Fitting a minibinder to a thioredoxin domain

How does a small helical protein grip a surface that is partly oily and partly charged? This site, on a thioredoxin domain-containing protein from Rhodobacterales, sets leucine and isoleucine beside aspartates, with a proline and tyrosine loop and basic residues nearby. A binder has to cover the nonpolar groups without stranding the polar ones.

Target sequence: MHRRKFILSAAALAIAGGAHAAYPAKTFTPAVWRSLRDTDKTVVMNFRATWSLTCQIKADLIADALAENPAYTDLTFLDVDWDTFGPSQMTQRLKVERRSTLLVMKNGDEVARLVNEPYARKVRALLDAALAA

Starting binder, 86 residues: QSSEDALEKLKELFKKFLGKKKYNEKELKSKKFKNKVYKKFSKLFKEFGYSKNQALKIIAFILAQYIKRGKSPDAIDPIFKELFNQ

Here is the predicted structure of the unmutated complex.
């Protein structure tokens, strides 16, 4: 008679934890993107994969930038899962050819992009271009 | 004076440091060794704008790739290209 109340339920929640919560961001779906596209928000799309070091470093660099300059919170961050959407027609039309790409969009136009290059200076320059848009 | 100058310095220092002797794989994978590398190059990593934690991740990647590529000094250039170029 050992119901083994295994309170294991609490342990099972650990897997659902946020995989890349380095900074506040929306998760890309086609519907979320359509809703943002019709606004005047400046959107920073981060084409990222969880297995990619440079994606990880650039997310950390964005988080550092937000901590140092709260003006960057005026930007809308949108995380695009590379394994799911990298092959998509949307990604092809945007000419995003690899994971670890930051793409800044406003009013249907590309403002700036950063392909790989996980440098603090370049990430901040991209965010500054986004703010100035 | 640019970040590109710091990158080139870091690359050359990695070549020299790893080329000084034949480190075994267990040593190269150790936390102690990663911290040793960080301590030696911390000024350059800070010039690049990396925190200690970010630098340790980069070091771990470089060492893992160095092992994977046969611990050859010639591996450092392509490892840095993979990390930092488009």
């Amino acid at each position: 008679m050992h119901r083994r109340k295994f309170i294991l339920s609490a342990a099972a929640l650990a897997i659902a934890g946020g995989a890349h919560a380095a900074y506040p961001a929306k998760t890309f779906t086609p519907a979320v993107w359509r809703s943002l596209r019709d606004t005047d928000k400046t959107v920073v799309m981060n084409f990222r994969a969880t297995w990619s070091l440079t994606c990880q470093i650039k997310a950390d660099l964005i988080a550092d930038a937000l901590a140092e300059n709260p003006a960057y919170t005026d930007l809308t961050f949108l995380d695009v899962d590379w394994d799911t959407f990298g092959p998509s027609q949307m990604t092809q039309r945007l000419k995003v050819e690899r994971r670890s790409t930051l793409l800044v969009m406003k009013n249907g136009d590309e403002v700036a992009r950063l392909v790989n290059e996980p440098y603090a200076r370049k990430v901040r320059a991209l965010l500054d271009a986004a703010l100035a848009a | 004076q640019s970040s590109e100058d710091a990158l080139e310095k870091l690359k050359e220092l990695f070549k020299k440091f790893l080329g000084k002797k034949k480190y075994n794989e267990k040593e190269l994978k150790s936390k102690k060794f990663k911290n040793k590398v960080y301590k030696k190059f911390s000024k350059l990593f800070k010039e690049f704008g990396y925190s200690k934690n970010q630098a340790l991740k980069i070091i771990a990647f470089i060492l893992a790739q160095y092992i994977k590529r046969g611990k050859s000094p010639d591996a450092i250039d392509p490892i840095f290209k993979e990390l930092f170029n488009q």

Every structure here, and every gain, loss or draw, is a computational estimate rather than a measurement.

At the start, the binder's fourth helix lies against the target's Leu53, Ile57, Asp60 and Asp64. Its first helix reaches the target's Tyr119 and Arg121, and its fifth helix and tail follow the target from Val115 to Tyr119. Each trial alters the incumbent, the best design so far, and is judged against it. All replacements are in the binder.

Does K9E, in the first helix, hurt binding? Prediction: yes, severely. Lys9 has no lasting contact with the target, yet with glutamate the binder cannot be placed reliably. The contacts do not explain this, though reversing a charge might disturb the binder's own helices.

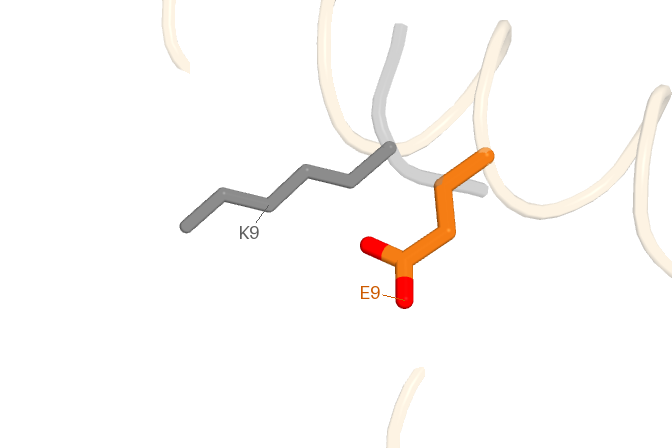
K9E has no target residue near enough to draw; in the close-ups, old side chains are gray, new ones orange and target residues blue. The close-ups each come from a single predicted structure, whose polar contacts are dashed; only those that persist from model to model count as bonds in the text.

If we introduce I58N in the fourth helix, should we expect improvement? Prediction: no, expect a steep decline. Ile58 only grazes the target's Ile57, but asparagine leaves no dependable binding arrangement. A polar amide probably suits this oily neighborhood poorly.

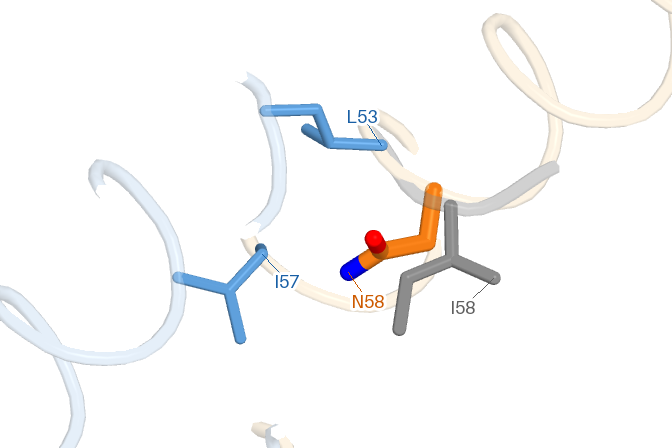
I58N, laid onto the earlier pose, with target Leu53 and Ile57.

Is the fourth-helix combination Q54R, K57L, I58F and F61V affinity-enhancing, affinity-reducing or neutral? Prediction: strongly affinity-reducing. In the incumbent, Gln54 hydrogen-bonds to the target's Asp64, Lys57 forms a salt bridge with its Asp60, and both rest against its Ile57. The binder's Ile58 grazes that isoleucine, while Phe61 covers the target's Leu53. The variant has no trustworthy placement. Leucine cannot keep the salt bridge and valine has less reach than phenylalanine, but no single replacement can be blamed.

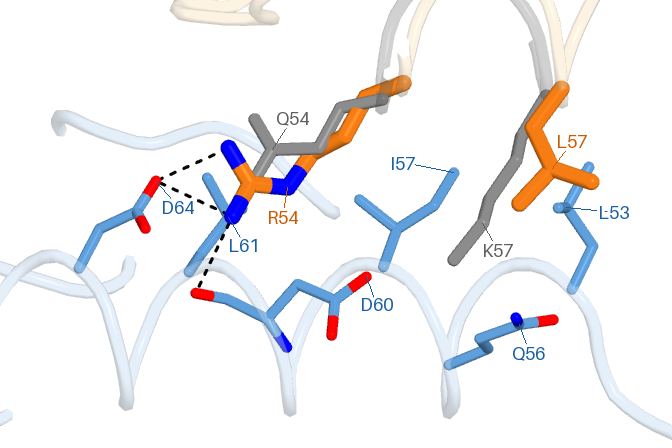
Q54R and K57L with target Leu53, Gln56, Ile57, Asp60, Leu61 and Asp64.

Does F84Y, in the fifth helix, enhance binding? Prediction: no, it reduces binding. Phe84 lies against the target's Pro118 and Tyr119, with a backbone hydrogen bond to the latter. Tyrosine still touches Tyr119 but leaves Pro118, and its backbone bonds to the target's Asn116 instead. The binder's tail also rearranges. The added hydroxyl seems to keep the ring from settling against the proline.

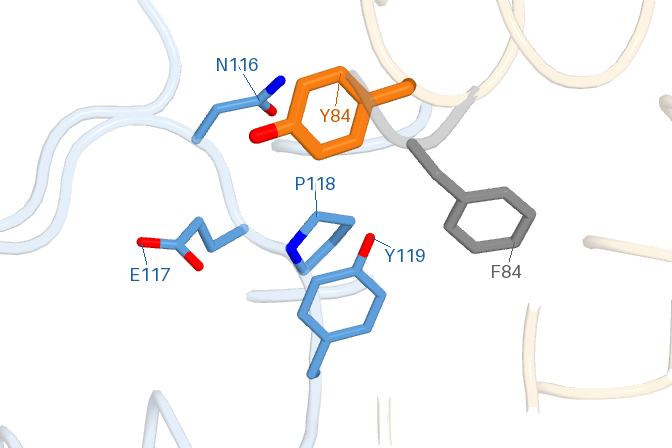
F84Y, with the old binder laid onto the new pose, beside target Asn116, Glu117, Pro118 and Tyr119.

Do E4D, L7K and E8K in the first helix, together with F61M in the fourth, hurt binding? Prediction: yes, they do. The shorter Asp4 loses Glu4's salt bridge to the target's Arg121. Lys7 keeps leucine's contact with the target's Tyr119 and adds a hydrogen bond, while position 8 stays out of contact. Met61 touches the target's Gln56 and Ile57 as well as Leu53. The whole binder shifts, and its Gln86 loses hold of the target's Val115 and Glu117. New contacts evidently need not add up to a better fit.

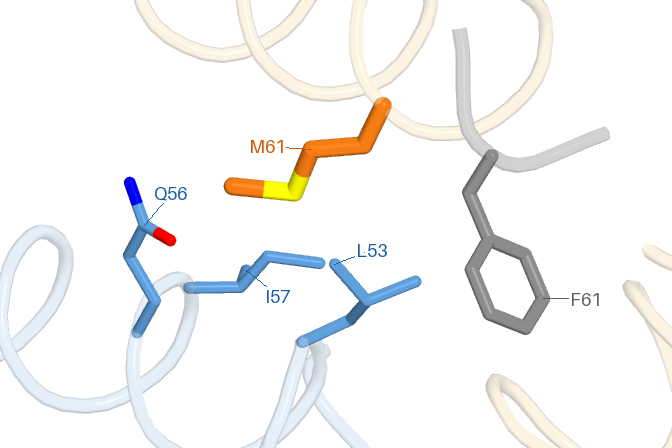
F61M with target Leu53, Gln56 and Ile57.

If we introduce N85G in the tail, should the binder improve? Prediction: yes, improvement is expected. Asn85 bonds to the target's Asn116 through its backbone, and glycine keeps that bond. Elsewhere, the binder's Ile58 settles against the target's Ile57, although Glu4 loses its salt bridge to the target's Arg121. Glycine's freedom may let the tail fit with less strain. This variant becomes the incumbent.

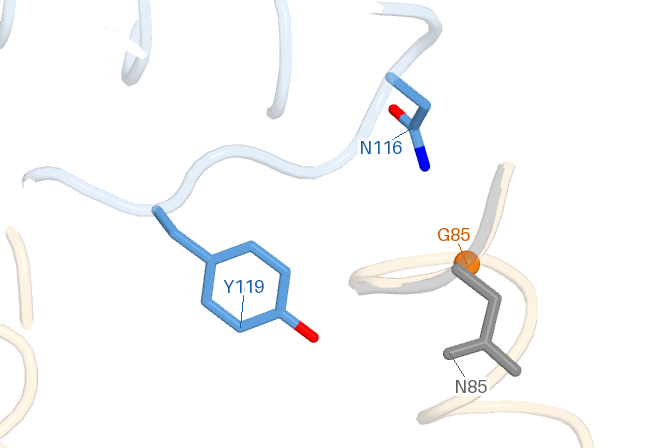
N85G with target Asn116 and Tyr119.

How should we classify L83T, in the fifth helix? Prediction: affinity-reducing. Leu83 makes a backbone hydrogen bond to the target's Asn116. Threonine loses it and only brushes the target's Leu53, Thr54, Asn116 and Pro118. Leucine's shape may be what holds this stretch of backbone in position.

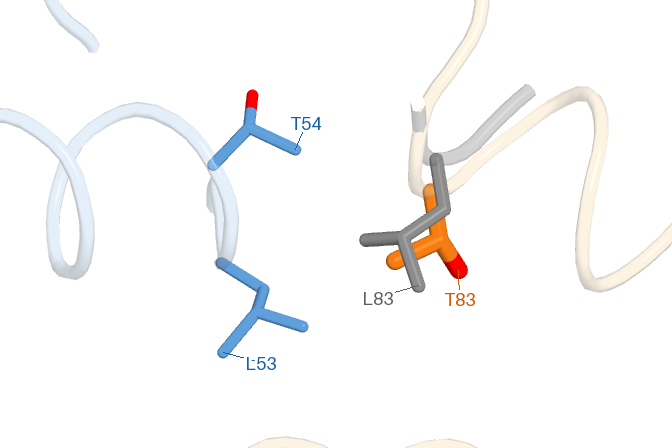
L83T with target Leu53 and Thr54.

Does L83Y, at the same position, enhance binding? Prediction: no, it greatly reduces binding. Where leucine supports the backbone bond to the target's Asn116, tyrosine yields no credible bound structure. With a smaller and a larger side chain both losing ground, the likely requirement is a close nonpolar fit.

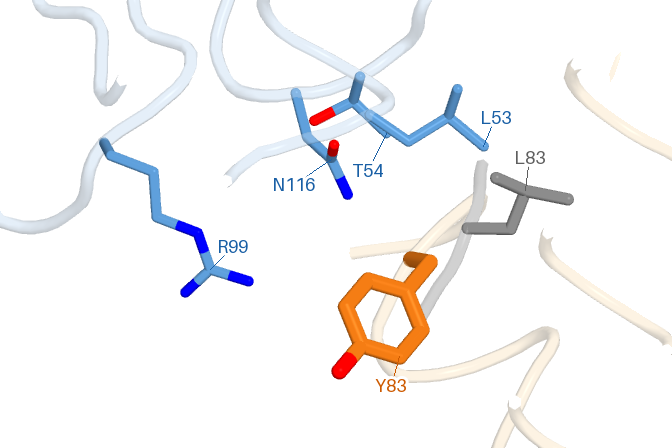
L83Y with target Leu53, Thr54, Arg99 and Asn116.

Does S3D, in the first helix, hurt binding? Prediction: no, it helps greatly. In the incumbent, Ser3 makes only glancing contact with the target's Arg121. Aspartate forms a salt bridge with that arginine and rests against the target's Tyr119, while the backbone of the binder's Glu47 gains a hydrogen bond to Arg121. A carboxylate is a natural partner for this basic patch, which plausibly explains the gain. S3D joins N85G in the incumbent.

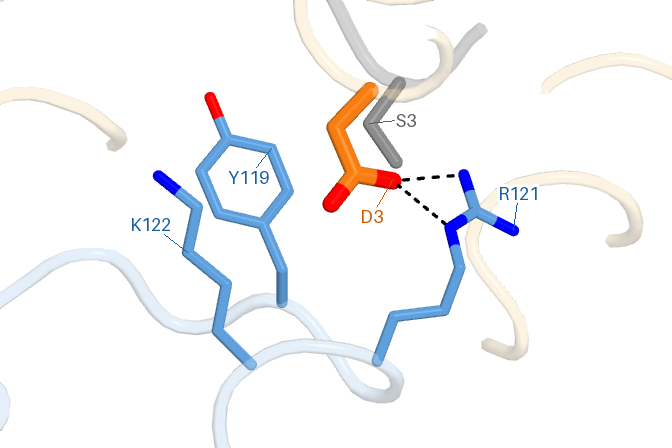
S3D with target Tyr119, Arg121 and Lys122.

If we introduce D3A, E4D, F84W and Q86I, altering both ends of the binder, should we expect improvement? Prediction: no, expect a large decline. In the incumbent, Asp3 and Glu4 pair with the target's Arg121 and Lys122, Phe84 covers its Pro118 and Tyr119, and Gln86 hydrogen-bonds to its Glu117. The variant finds no convincing position. Removing a charge, shortening an acid, enlarging a ring and removing an amide could each contribute.

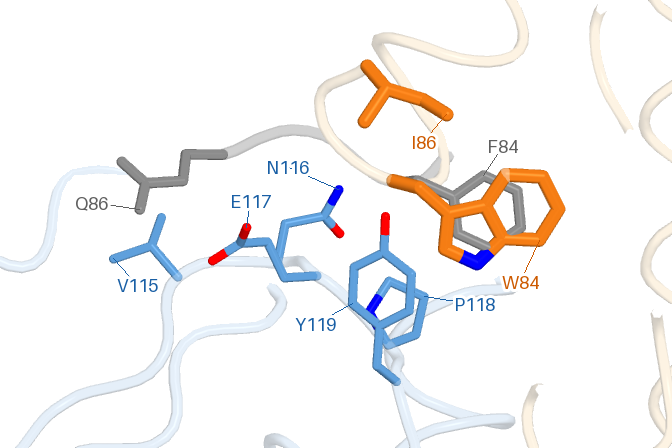
F84W and Q86I, laid onto the earlier pose, with target Val115, Asn116, Glu117, Pro118 and Tyr119.

Is K29L, in the second helix, affinity-enhancing, affinity-reducing or neutral? Prediction: neutral. Neither lysine nor leucine engages the target. The salt bridge from the binder's Glu4 to the target's Lys122 disappears at little apparent cost, suggesting that it is secondary. The incumbent stays.

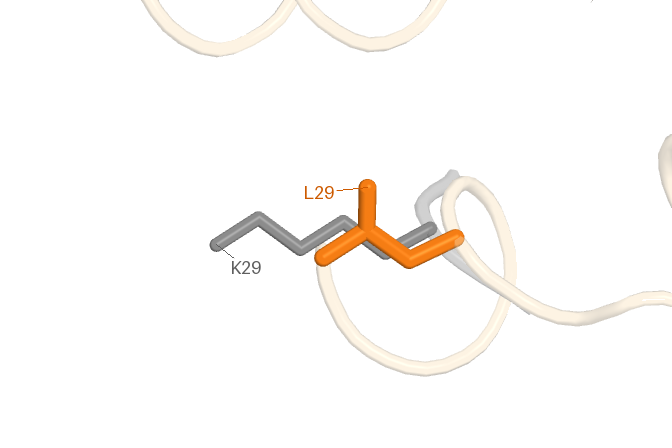
K29L, with no target residue near enough to draw.

Does N24S, in a loop, enhance binding? Prediction: no, binding is essentially unaltered. One small polar residue replaces another, both out of contact with the target. The backbone bond from the binder's Glu47 to the target's Arg121 lapses, so it too seems dispensable. Asn24 is retained.

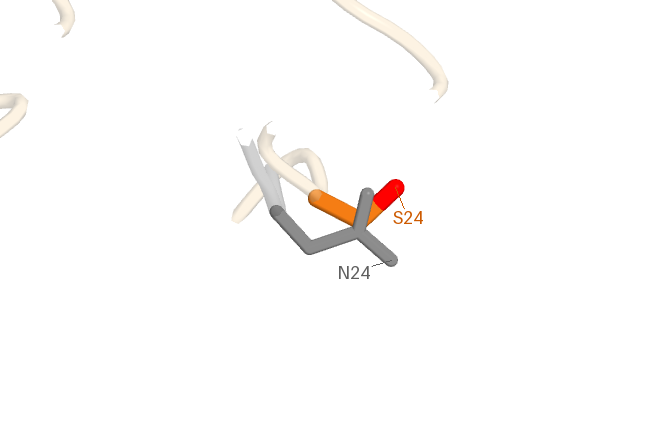
N24S, with no target residue near enough to draw.

Does L7W, in the first helix, hurt binding? Prediction: yes, it does. Leu7 only skims the target's Tyr119, and the much larger tryptophan does no more. Contacts appear elsewhere, including between the binder's Lys57 and the target's Gln56, so lost contacts do not explain the decline. The bulky ring may simply be awkward to accommodate.

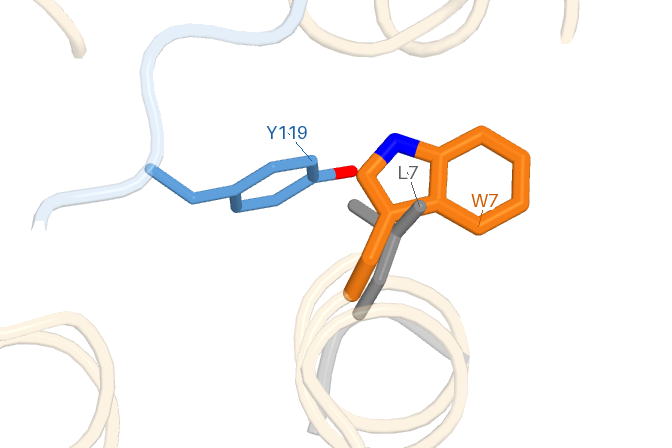
L7W with target Tyr119.

If we introduce F84L in the fifth helix, should the binder improve? Prediction: no, expect a sharp decline. Like tyrosine earlier, leucine keeps touching the target's Tyr119 and bonds through its backbone to Asn116, but gives up Pro118. The binder's Phe48, Gln54 and Glu82 also lose contacts with the target's Tyr119, Ile57 and Asn116, respectively. Being nonpolar is apparently insufficient here: phenylalanine's flat, unsubstituted ring seems to seat the surrounding interface.

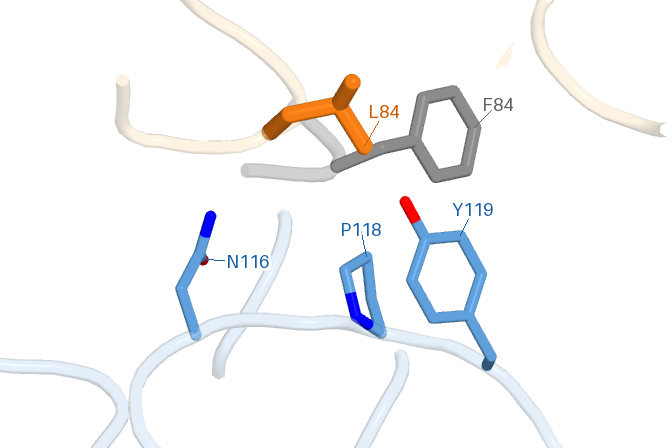
F84L with target Asn116, Pro118 and Tyr119.

How should we classify L7A, N35E, A64E and K71Q together, in the first, third and fourth helices and a loop? Prediction: affinity-enhancing. Ala7 sits against the target's Tyr119, which leucine only skims. The other positions have no persistent target contact before or after, and the binder's Glu47 loses its backbone bond to the target's Arg121. A small residue may permit a closer approach, consistent with tryptophan's result, but the added negative charge could also matter, and the credit cannot be divided. All four enter the incumbent.

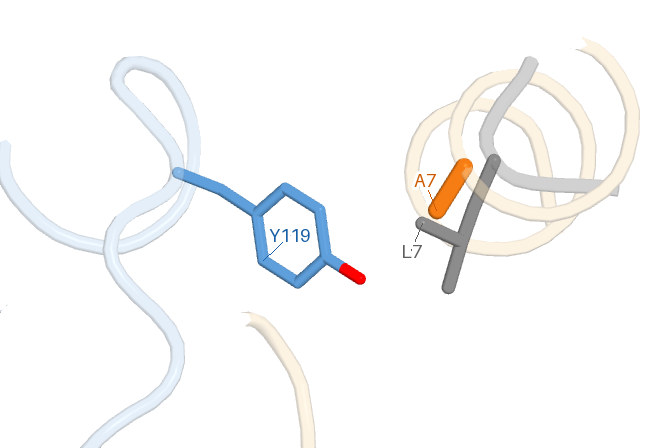
L7A with target Tyr119.

Does I58D, in the fourth helix, enhance binding? Prediction: no, it reduces binding drastically. Ile58 now rests against the target's Ile57, and with aspartate no reliable complex emerges. As with asparagine, the probable cause is a polar group in a place that needs hydrocarbon, here with the added cost of burying a charge.

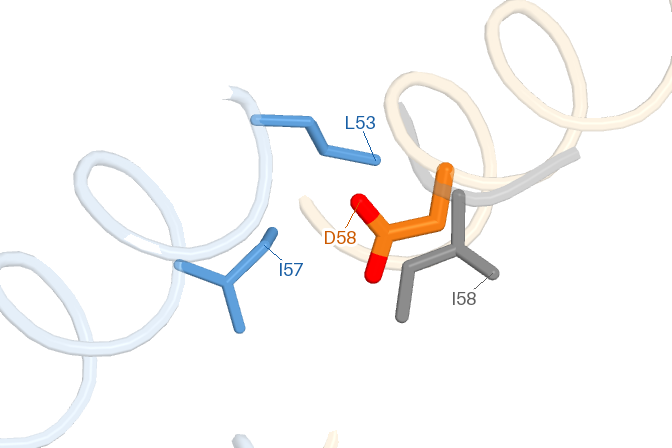
I58D, laid onto the earlier pose, with target Leu53 and Ile57.

The best design overall carries S3D, L7A, N35E, A64E, K71Q and N85G. It is predicted to bind far better than the starting binder, with a confidently modelled interface.

Final binder: QSDEDAAEKLKELFKKFLGKKKYNEKELKSKKFKEKVYKKFSKLFKEFGYSKNQALKIIAFILEQYIKRGQSPDAIDPIFKELFGQ

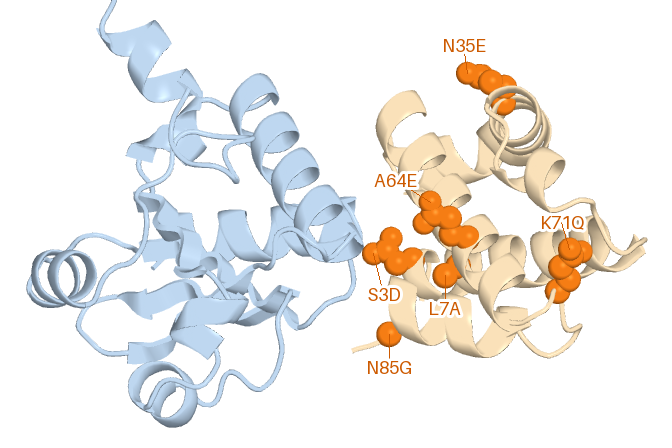
The final complex, with the target pale blue, the binder pale orange and side chains that differ from the start as orange spheres.

What does this target want from a binder? Around the target's Pro118 and Tyr119, the predictions favor phenylalanine at binder position 84, accompanied by Phe48 and Tyr50, which are not varied here. Alanine suits position 7, though it is tested only in company. Beside the target's Arg121 they favor aspartate at position 3, even though the final model shows that pair in contact without a definite salt bridge. Along the target's Asn116 they favor backbone hydrogen bonds, with leucine at binder position 83 and glycine at 85.

Against the target's Leu53 and Ile57, the predictions favor keeping the nonpolar Phe61 and Ile58, while the binder's Gln54 and Lys57 answer the target's Asp64 and Asp60. Of these, only position 58 is varied alone. They disfavor polar residues at binder position 58, threonine or tyrosine at 83, tyrosine or leucine at 84, tryptophan at 7, and glutamate at 9, even though that last position lies outside the interface.